# A nanobody against the molybdopterin synthase sulfur carrier subunit

A glutamine at the end of a helix stands out at this site on the bacterial molybdopterin synthase sulfur carrier subunit, with the starting nanobody's CDR2 and CDR3 loops both gathered around it. All structures and outcomes here are computational predictions, judged at the binding interface, and none is measured.

Target sequence: MMSKIRTTIKFFASMKDAIGERERTVLLPEGSNVDYILKDLKNQYPKLAKMIDCSFIALNEEYALKHTLLKEGDSLAIIPPVSGG

Starting nanobody: QVQLQESGGGLVQAGGSLRLSCAASGNTDDIGPMGWYRQAPGKERELVASISVIGLAKYADSVKGRFTISRDNAKNTVYLQMNSLKPEDTAVYYCAAMIFDDGDRSALDESSYDYWGQGTQVTVSS

Predicted complex (target, then binder):
């Protein structure tokens, strides 16, 4: 698989505070899914694993499952629980 | 099968700058986090910087503010811009890559990295 897809990742609330950014646009391998991004975050920020696991995930403003495939131009939002703040 | 090739090392005066590059080839679609390690004579190899697939970076305290890691996923290449170099930065610099899988491995742990380059010497003279 040689193709890349462009994805924008948006961080909200306590996720934004922990990462230090509101959003980031990246190139990912074609065939990447939501879980690919979540695992990448956990690898880099192990202390955020529970926050990530409890977060609501929206792809293009709609709820998404971890196995949902990413497409060119997709926007992924990671929204931690409001009561977990 | 991933091969990592470092370049950009050399001899530089204190206060100078170098830019290291590490190009990945082979089955690169599975590459996750990448990083730079260094080993000075008589010392243990230490993390210099790591960068996740989505571009989030972490740095050793000793290089923070002077070194910048970046990656270009289109080229499967990671870079280390080293500014304000000190004699203490003299070391062999190694590029490393972690294969992204279902495991719970940390990009901050040396043992998590599956592939390593041959290393490039950086020598900073006073």
């Amino acid at each position: 698989m040689m193709s890349k897809i462009r994805t924008t990742i948006k961080f909200f609330a306590s996720m934004k505070d922990a990462i230090g950014e509101r959003e980031r646009t990246v190139l990912l391998p074609e065939g990447s899914n939501v879980d690919y991004i979540l695992k990448d975050l956990k690898n880099q920020y192990p202390k955020l694993a529970k926050m990530i696991d409890c977060s609501f995930i929206a792809l293009n403003e709609e709820y998404a499952l971890k196995h949902t495939l990413l497409k060119e131009g997709d926007s992924l939002a990671i929204i931690p629980p409001v009561s977990g703040g | 099968q991933v091969q990592l090739q470092e370049s950009g090392g050399g001899l530089v005066q204190a206060g100078g700058s170098l830019r290291l590059s590490c190009a990945a080839s082979g089955n690169t679609d599975d590459i996750g986090p990448m990083g730079w390690y260094r080993q000075a004579p008589g010392k243990e190899r230490e993390l210099v910087a790591s960068i996740s697939v989505i571009g989030l970076a972490k740095y050793a305290d000793s290089v923070k503010g002077r070194f910048t890691i970046s990656r270009d996923n289109a080229k499967n290449t990671v870079y280390l811009q080293m500014n304000s170099l000190k004699p203490e930065d003299t070391a062999v610099y190694y590029c490393a890559a972690m294969i992204f899988d279902d495991g719970d491995r940390s990009a901050l742990d040396e043992s998590s990295y599956d592939y390593w380059g041959q290393g490039t010497q950086v020598t900073v003279s006073s």

Numbering runs sequentially along each chain and follows no antibody scheme. The glutamine is target Gln44, one helical turn from Asp40, and the nanobody's Ser50 and Ser52 hydrogen-bond to them respectively. Nanobody Ile54 and Leu56 lie against a largely hydrophobic patch between that helix and the neighboring strands, while CDR3 reaches target Lys39 and Asn43.

Every swap is in the nanobody, and each design is built on and compared with the working design, the best so far.

## p.Lys58Arg and p.Arg105Gln

Predicted binding is stronger with p.Lys58Arg and p.Arg105Gln. In CDR2, Lys58 lies against target Gln44 and Tyr45. Arginine gives up the Tyr45 contact but hydrogen-bonds to the Gln44 backbone, a natural role for its donor-rich tip. In CDR3, Gln105 keeps its predecessor's backbone bond to target Asn43, and less positive charge may suit a loop near target Lys39. Neither swap is tested alone, and both enter the working design.

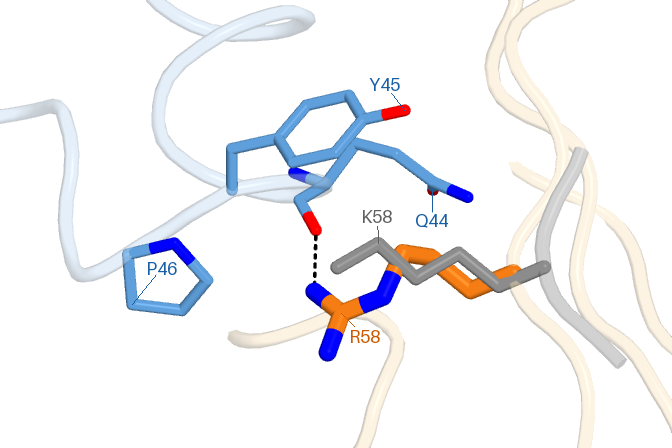
The p.Lys58Arg swap beside target Gln44, Tyr45 and Pro46, with the old side chain gray, the new one orange and target residues blue. Here and below, any dashes link polar atoms that lie close in one sampled model; some don't hold up in repeat predictions, and the text doesn't count them.

## p.Ser52Arg and p.Ala57Ile

Together, p.Ser52Arg and p.Ala57Ile bring a large predicted loss, and no reliable binding pose emerges. Ser52 normally hydrogen-bonds to target Asp40 while resting on Gln44, and Ala57 only grazes Gln44 and Tyr45. Arginine could pair with aspartate in principle, but it may be too long for a space that serine fills.

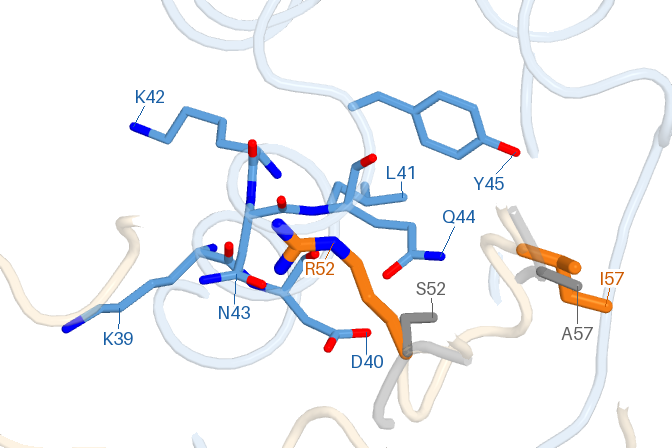
The p.Ser52Arg and p.Ala57Ile swaps overlaid on the earlier pose, near target Asp40, Gln44 and Tyr45.

## p.Ile31Phe, p.Ile54Asn, p.Ala57Lys and p.Gln105Leu

The set p.Ile31Phe, p.Ile54Asn, p.Ala57Lys and p.Gln105Leu is expected to hurt badly, and the complex cannot be modelled with confidence. Ile54 is the likeliest casualty, because polar asparagine is a poor substitute against target Ile9, Val26 and Leu41. Positions 31 and 57 make only glancing contacts beforehand, and 105 bonds through its backbone, though any could contribute.

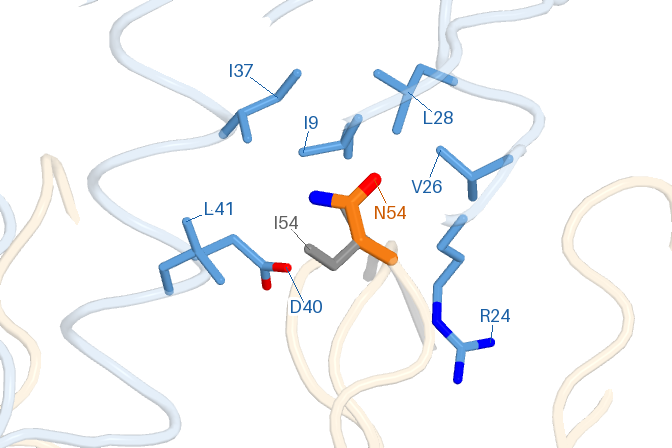
The p.Ile54Asn swap placed on the earlier pose, among target Ile9, Val26 and Leu41.

## p.Ser50Leu, p.Val53Tyr, p.Leu56Asn and p.Phe100Gln

Predicted affinity is far lower with p.Ser50Leu, p.Val53Tyr, p.Leu56Asn and p.Phe100Gln, and the pose is uncertain. Position 50 loses the hydroxyl that bonds to target Gln44, and 53 gains bulk beside Tyr36 and Asp40. Polar amides replace Leu56, which covers target Ile19, Arg24 and Tyr45, and Phe100, which lies along the helix. Too much changes to single out a cause.

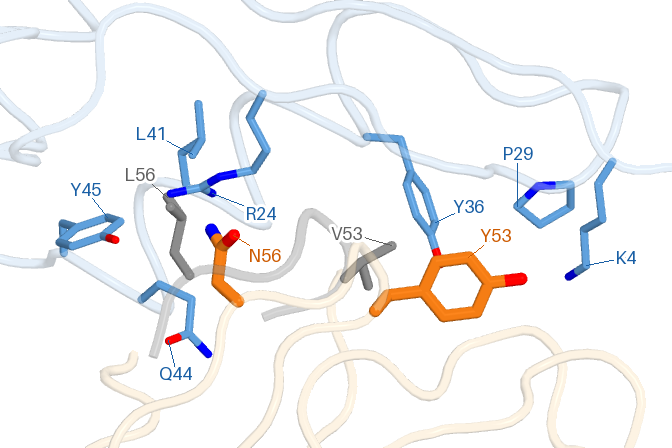
The p.Leu56Asn and p.Val53Tyr swaps, with target Arg24, Tyr36 and Tyr45.

## p.Leu56Phe and p.Leu108Tyr

Combining p.Leu56Phe with p.Leu108Tyr makes predicted binding much weaker. Phe56 adds target Phe11 and Leu41 to the leucine's partners, and Tyr108 in CDR3 finds target Pro46. However, the backbone bond from position 56 to target Gln44 goes, nanobody Val53 leaves target Asp40, and nanobody Asp29 loses target Lys4 and Pro29. The larger side chains may shift the fit, so extra packing need not mean a better interface.

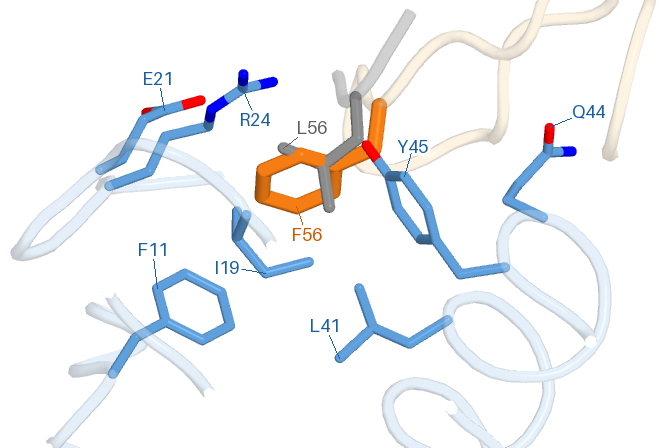
The p.Leu56Phe swap among target Phe11, Ile19, Arg24, Leu41 and Tyr45.

## p.Asp29Asn and p.Ile54Asn

A large predicted loss follows p.Asp29Asn and p.Ile54Asn, with no dependable pose. The first removes the charge behind a CDR1 salt bridge to target Lys4, and the second again offers an amide to the hydrophobic patch. Both Asn54 designs fare alike, which points toward position 54 without isolating it.

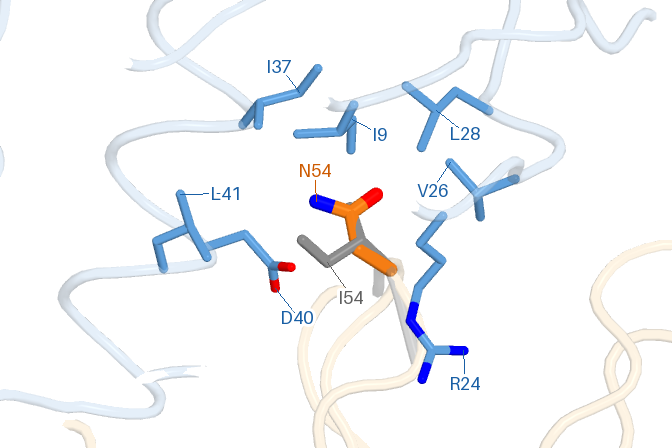
The p.Ile54Asn swap superimposed on the earlier pose, facing target Ile9, Val26, Ile37 and Leu41.

## p.Gly32Val and p.Pro33Thr

The CDR1 swaps p.Gly32Val and p.Pro33Thr lower predicted affinity. Val32 gains packing on target Tyr36, while Thr33, like the proline, only brushes the helix. Two backbone bonds appear elsewhere, but nanobody Ile54 loses its bond to target Arg24 and Phe100 slips off target Asp40 and Asn43. Glycine and proline have unusual backbone preferences, so replacing both may disturb the neighboring loops. The working design stays as it is.

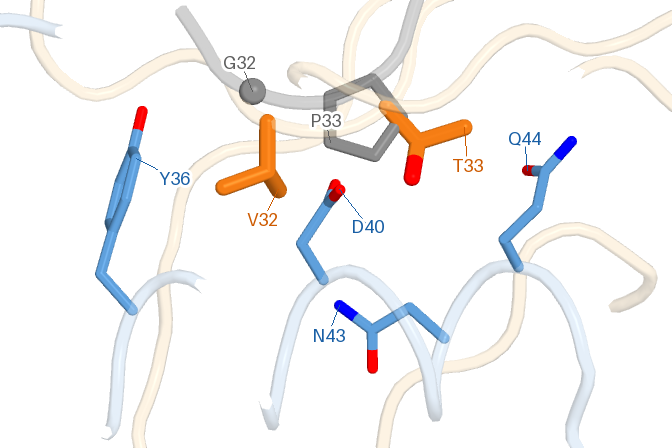
The p.Pro33Thr and p.Gly32Val swaps near target Tyr36, Asp40, Asn43 and Gln44.

## p.Ser52Leu, p.Val53Ile, p.Phe100Tyr and p.Asp101Ala

With p.Ser52Leu, p.Val53Ile, p.Phe100Tyr and p.Asp101Ala, predicted binding is far weaker and no trustworthy pose is found. The swaps at 53 and 100 slightly enlarge residues already against the helix, and Asp101 merely skims target Lys39. Leu52 is the sharpest chemical change at a close contact, since it adds bulk and cannot replace the hydroxyl's bond to target Asp40.

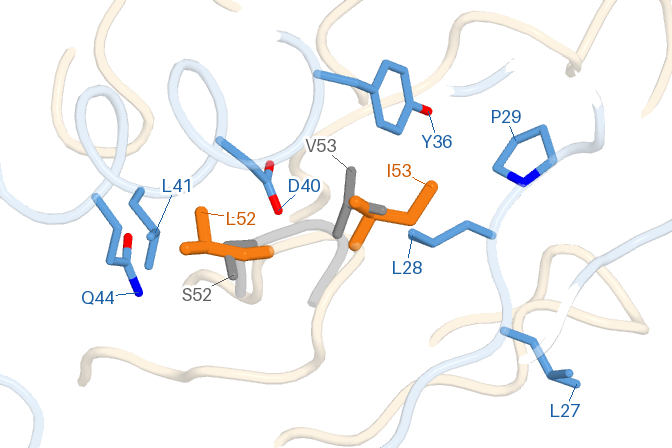
The p.Val53Ile and p.Ser52Leu swaps, with target Tyr36, Asp40 and Gln44.

## p.Gly55Pro and p.Asp101Ser

The pair p.Gly55Pro and p.Asp101Ser is expected to hurt considerably. Pro55 packs against and bonds to target Arg24, which glycine hardly reaches, and position 101 remains marginal beside target Lys39. Meanwhile, backbone bonds vanish between nanobody Ile54 and target Arg24, and from nanobody Gln105 and Ala107 to target Asn43. Proline may constrain a turn that needs glycine's freedom, although the lost charge could also matter.

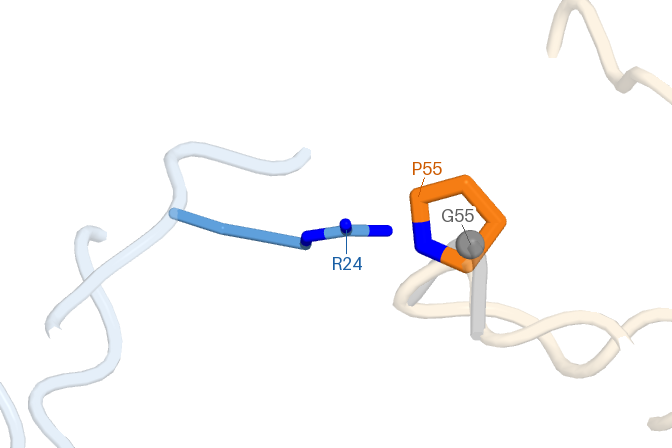
The p.Gly55Pro swap next to target Arg24.

## p.Ile54Trp and p.Ser106Gly

Predicted affinity drops steeply with p.Ile54Trp and p.Ser106Gly, and the model settles on no clear pose. Ser106 has only faint contact with target Asn43 and Pro46, so suspicion falls on the tryptophan. It is hydrophobic, but its rigid double ring is probably too large for isoleucine's place by target Ile9 and Leu41.

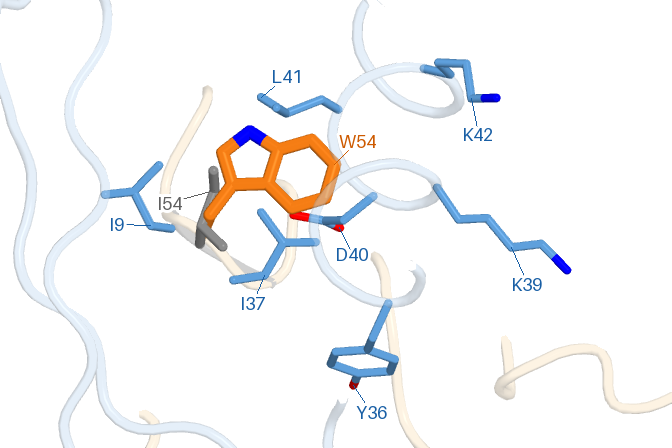
The p.Ile54Trp swap laid over the earlier pose, near target Ile9, Ile37, Asp40 and Leu41.

## p.Asp29Tyr and p.Arg58Leu

Predicted binding is essentially unchanged by p.Asp29Tyr and p.Arg58Leu. Tyr29 trades the salt bridge with target Lys4 for packing on Met2 and a bond to the Glu30 backbone, keeping its contact with Pro29. Leu58 cannot make arginine's bond to target Gln44 but rests on Gln44 and Tyr45. Either both positions are tolerant or the effects cancel, and neither swap is kept.

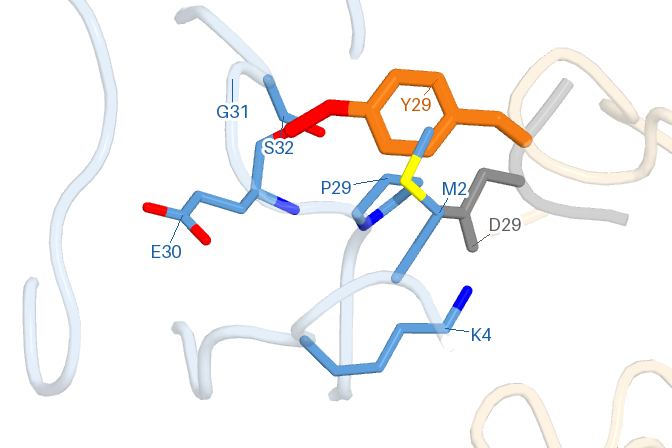
The p.Asp29Tyr swap beside target Met2, Lys4, Pro29 and Glu30.

## p.Ser50Gly and p.Leu56Phe

Pairing p.Ser50Gly with p.Leu56Phe gives a large predicted loss. Gly50 has no stable contact, so both of the serine's hydrogen bonds to target Gln44 disappear. Phe56 again reaches target Phe11 and Leu41, and again loses its backbone bond to Gln44. Broader hydrophobic contact apparently does not make up for the missing polar anchors.

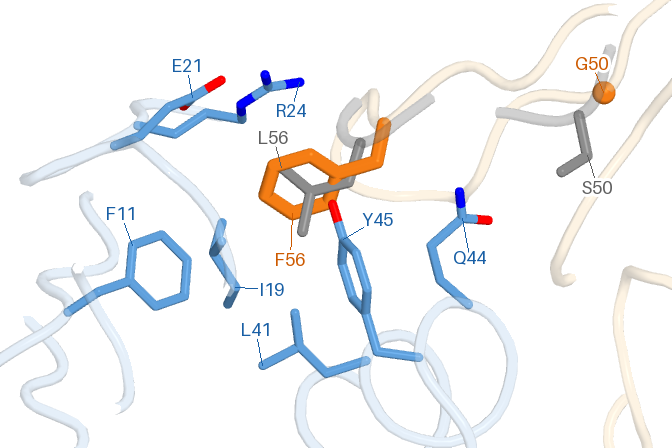
The p.Leu56Phe and p.Ser50Gly swaps, with target Phe11, Leu41, Gln44 and Tyr45.

## p.Val53Gly, p.Ile54Leu, p.Ile99Arg and p.Phe100Arg

The swaps p.Val53Gly, p.Ile54Leu, p.Ile99Arg and p.Phe100Arg leave predicted affinity about level. Gly53 loses its packing but retains the backbone bond to target Asp40. Leu54 stays in the hydrophobic patch, exchanging target Val26 for Ile37 and Asp40. Position 99 still makes no lasting contact, while Arg100 holds target Tyr36 and bonds to Ser32 at the cost of other helix contacts. Position 54 thus appears to accept another aliphatic residue of equal size. Nothing is carried forward.

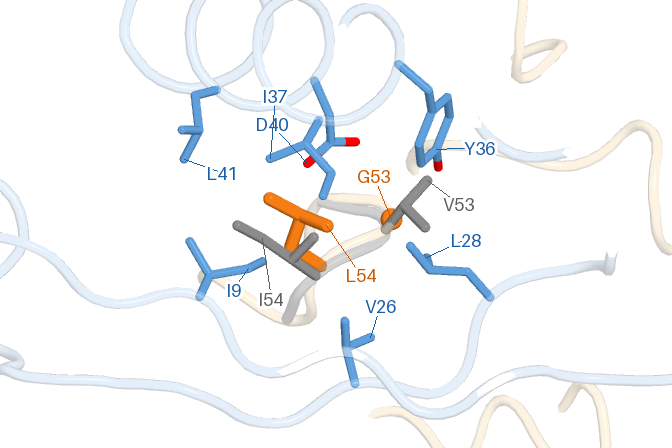
The p.Ile54Leu and p.Val53Gly swaps near target Ile9, Tyr36, Ile37, Asp40 and Leu41.

## p.Ile54Leu, p.Leu56Phe, p.Ala57Thr and p.Leu108Tyr

Predicted affinity is higher with p.Ile54Leu, p.Leu56Phe, p.Ala57Thr and p.Leu108Tyr. Leu54 leaves target Ile9 and Leu41 to lie against Val26, Leu28, Tyr36, Ile37 and Asp40. Phe56 takes over Ile9 and Leu41, adds Phe11, and this time keeps its backbone bond to Gln44. The Thr57 backbone bonds to target Tyr45, and Tyr108 rests on Pro46.

By themselves, Phe56 and Tyr108 give a large predicted loss, so Leu54, Thr57 or both make the difference. Plausibly, leucine makes room for the ring. Nanobody Asp29 loses its contacts here too, suggesting that they are dispensable. All four swaps join the working design.

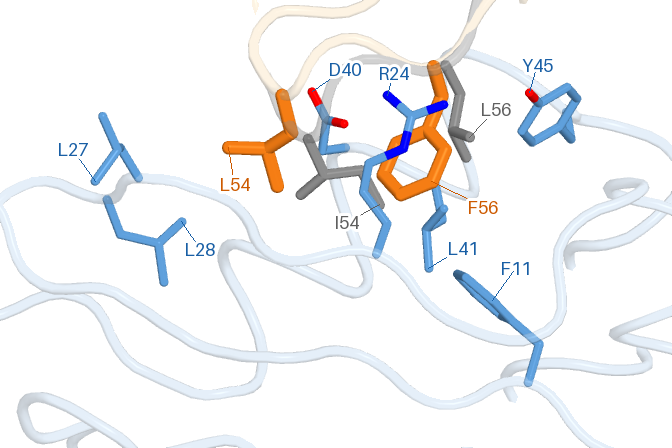
The p.Leu56Phe and p.Ile54Leu swaps among target Phe11, Arg24, Leu28, Asp40, Leu41 and Tyr45.

## p.Ser52Asn and p.Asp102Met

Introducing p.Ser52Asn and p.Asp102Met weakens predicted binding sharply and leaves the pose unresolved. Asparagine can hydrogen-bond, but it may not fit where serine meets target Asp40 and Gln44. Every replacement of Ser52 so far is larger and loses the pose, always alongside other swaps. Met102 also removes a negative charge in light contact with target Lys39.

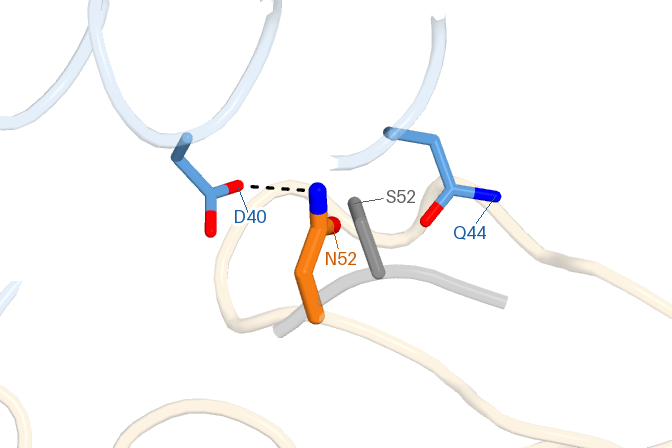
The p.Ser52Asn swap beside target Asp40 and Gln44.

## p.Ile51Leu, p.Thr57Ser, p.Asp101Thr and p.Gly103Val

Predicted binding is much weaker after p.Ile51Leu, p.Thr57Ser, p.Asp101Thr and p.Gly103Val. Ser57 lacks the backbone bond to target Tyr45, positions 51 and 101 lose slight contacts, and Val103 just reaches target Lys39. Nanobody Leu54 slides from target Leu28 and Tyr36 back toward Ile9 and Leu41, while Phe56 loses Ile9. This partial undoing of the shared packing may explain the result.

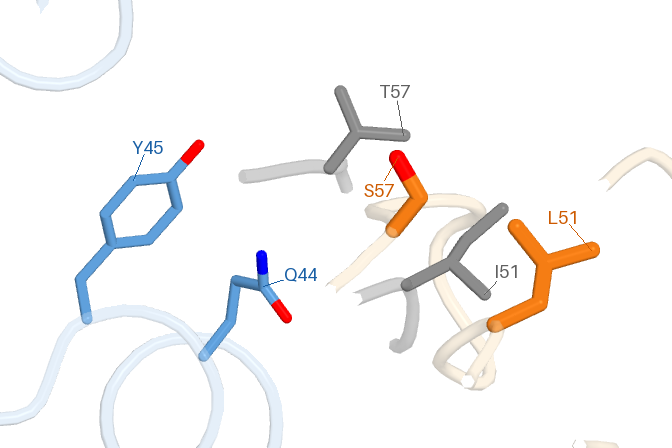
The p.Thr57Ser and p.Ile51Leu swaps near target Gln44 and Tyr45.

## p.Val53Thr and p.Gly103Asp

A predicted gain comes with p.Val53Thr and p.Gly103Asp. Threonine keeps valine's shape and its backbone bond to target Asp40. Asp103 only grazes target Lys39, but the neighboring Asp102 gains a backbone bond to that lysine. A few other CDR3 contacts are lost, so the contacts alone do not explain the result. Added negative charge near target Lys39 and Lys42 may help. Both swaps pass into the working design.

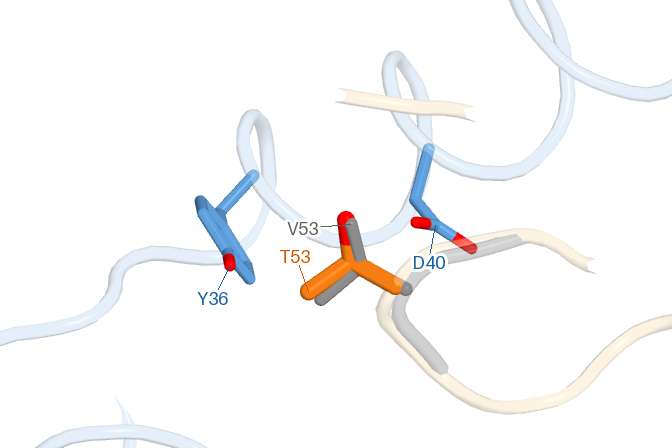
The p.Val53Thr swap next to target Tyr36 and Asp40.

## p.Ser50Leu, p.Leu54Phe, p.Phe56Gln and p.Arg58Ser

The CDR2 swaps p.Ser50Leu, p.Leu54Phe, p.Phe56Gln and p.Arg58Ser are expected to hurt severely, yielding no credible pose. They remove the hydroxyl bonded to target Gln44, put a ring in leucine's place, offer an amide to the hydrophobic patch and shorten the side chain covering Gln44 and Tyr45. Any of these could be responsible.

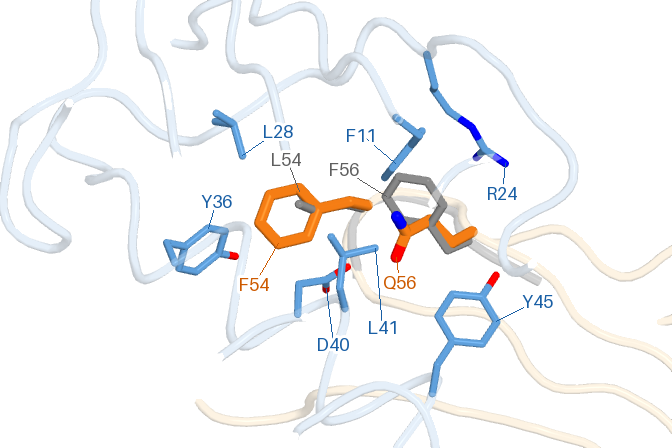
The p.Phe56Gln and p.Leu54Phe swaps overlaid on the earlier pose, among target Phe11, Leu28, Tyr36, Leu41 and Tyr45.

## The resulting nanobody

The best design overall carries p.Val53Thr, p.Ile54Leu, p.Leu56Phe, p.Ala57Thr, p.Lys58Arg, p.Gly103Asp, p.Arg105Gln and p.Leu108Tyr. Its predicted binding is far stronger than that of the starting nanobody, and its interface is modelled with confidence.

Final sequence: QVQLQESGGGLVQAGGSLRLSCAASGNTDDIGPMGWYRQAPGKERELVASISTLGFTRYADSVKGRFTISRDNAKNTVYLQMNSLKPEDTAVYYCAAMIFDDDDQSAYDESSYDYWGQGTQVTVSS

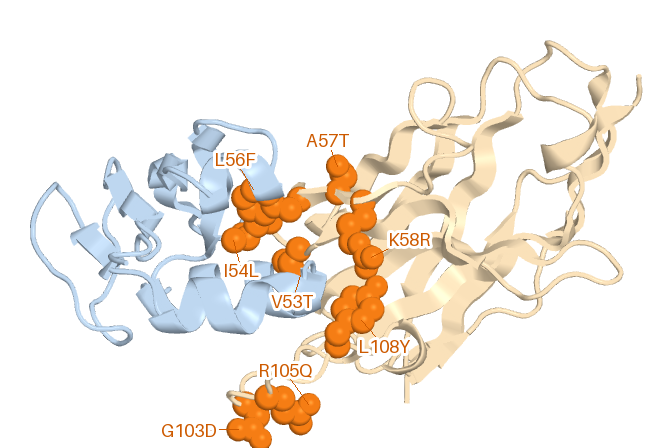
The whole final complex, with the target pale blue, the nanobody pale orange and side chains that differ from the start as orange spheres.

## What this target wants

The predictions favor a CDR2 that combines small polar anchors with fitted hydrophobic side chains. Nanobody Ser50 and Ser52 bond to target Gln44 and Asp40. Leu54 covers target Val26, Leu28, Tyr36 and Ile37, while Phe56 covers Ile9, Phe11, Leu41 and Tyr45. Phe56 is favored only in the company of Leu54 and Thr57. Backbone bonds along this loop to target Arg24, Asp40, Gln44 and Tyr45 complete the fit, with threonine at 53 and glycine at 55.

In CDR3, the favored design is acidic toward the target's lysines, with Asp104 forming salt bridges to Lys39 and Lys42. Nanobody Phe100 lies along the helix and Tyr108 rests on target Pro46. Nanobody positions 29, 58 and 100 appear more forgiving.

The predictions argue against replacing either anchoring serine, putting polar amides at 54 or 56, aromatic rings at 54, or proline at 55. Because these swaps all come in groups, the pattern is better supported than any single attribution.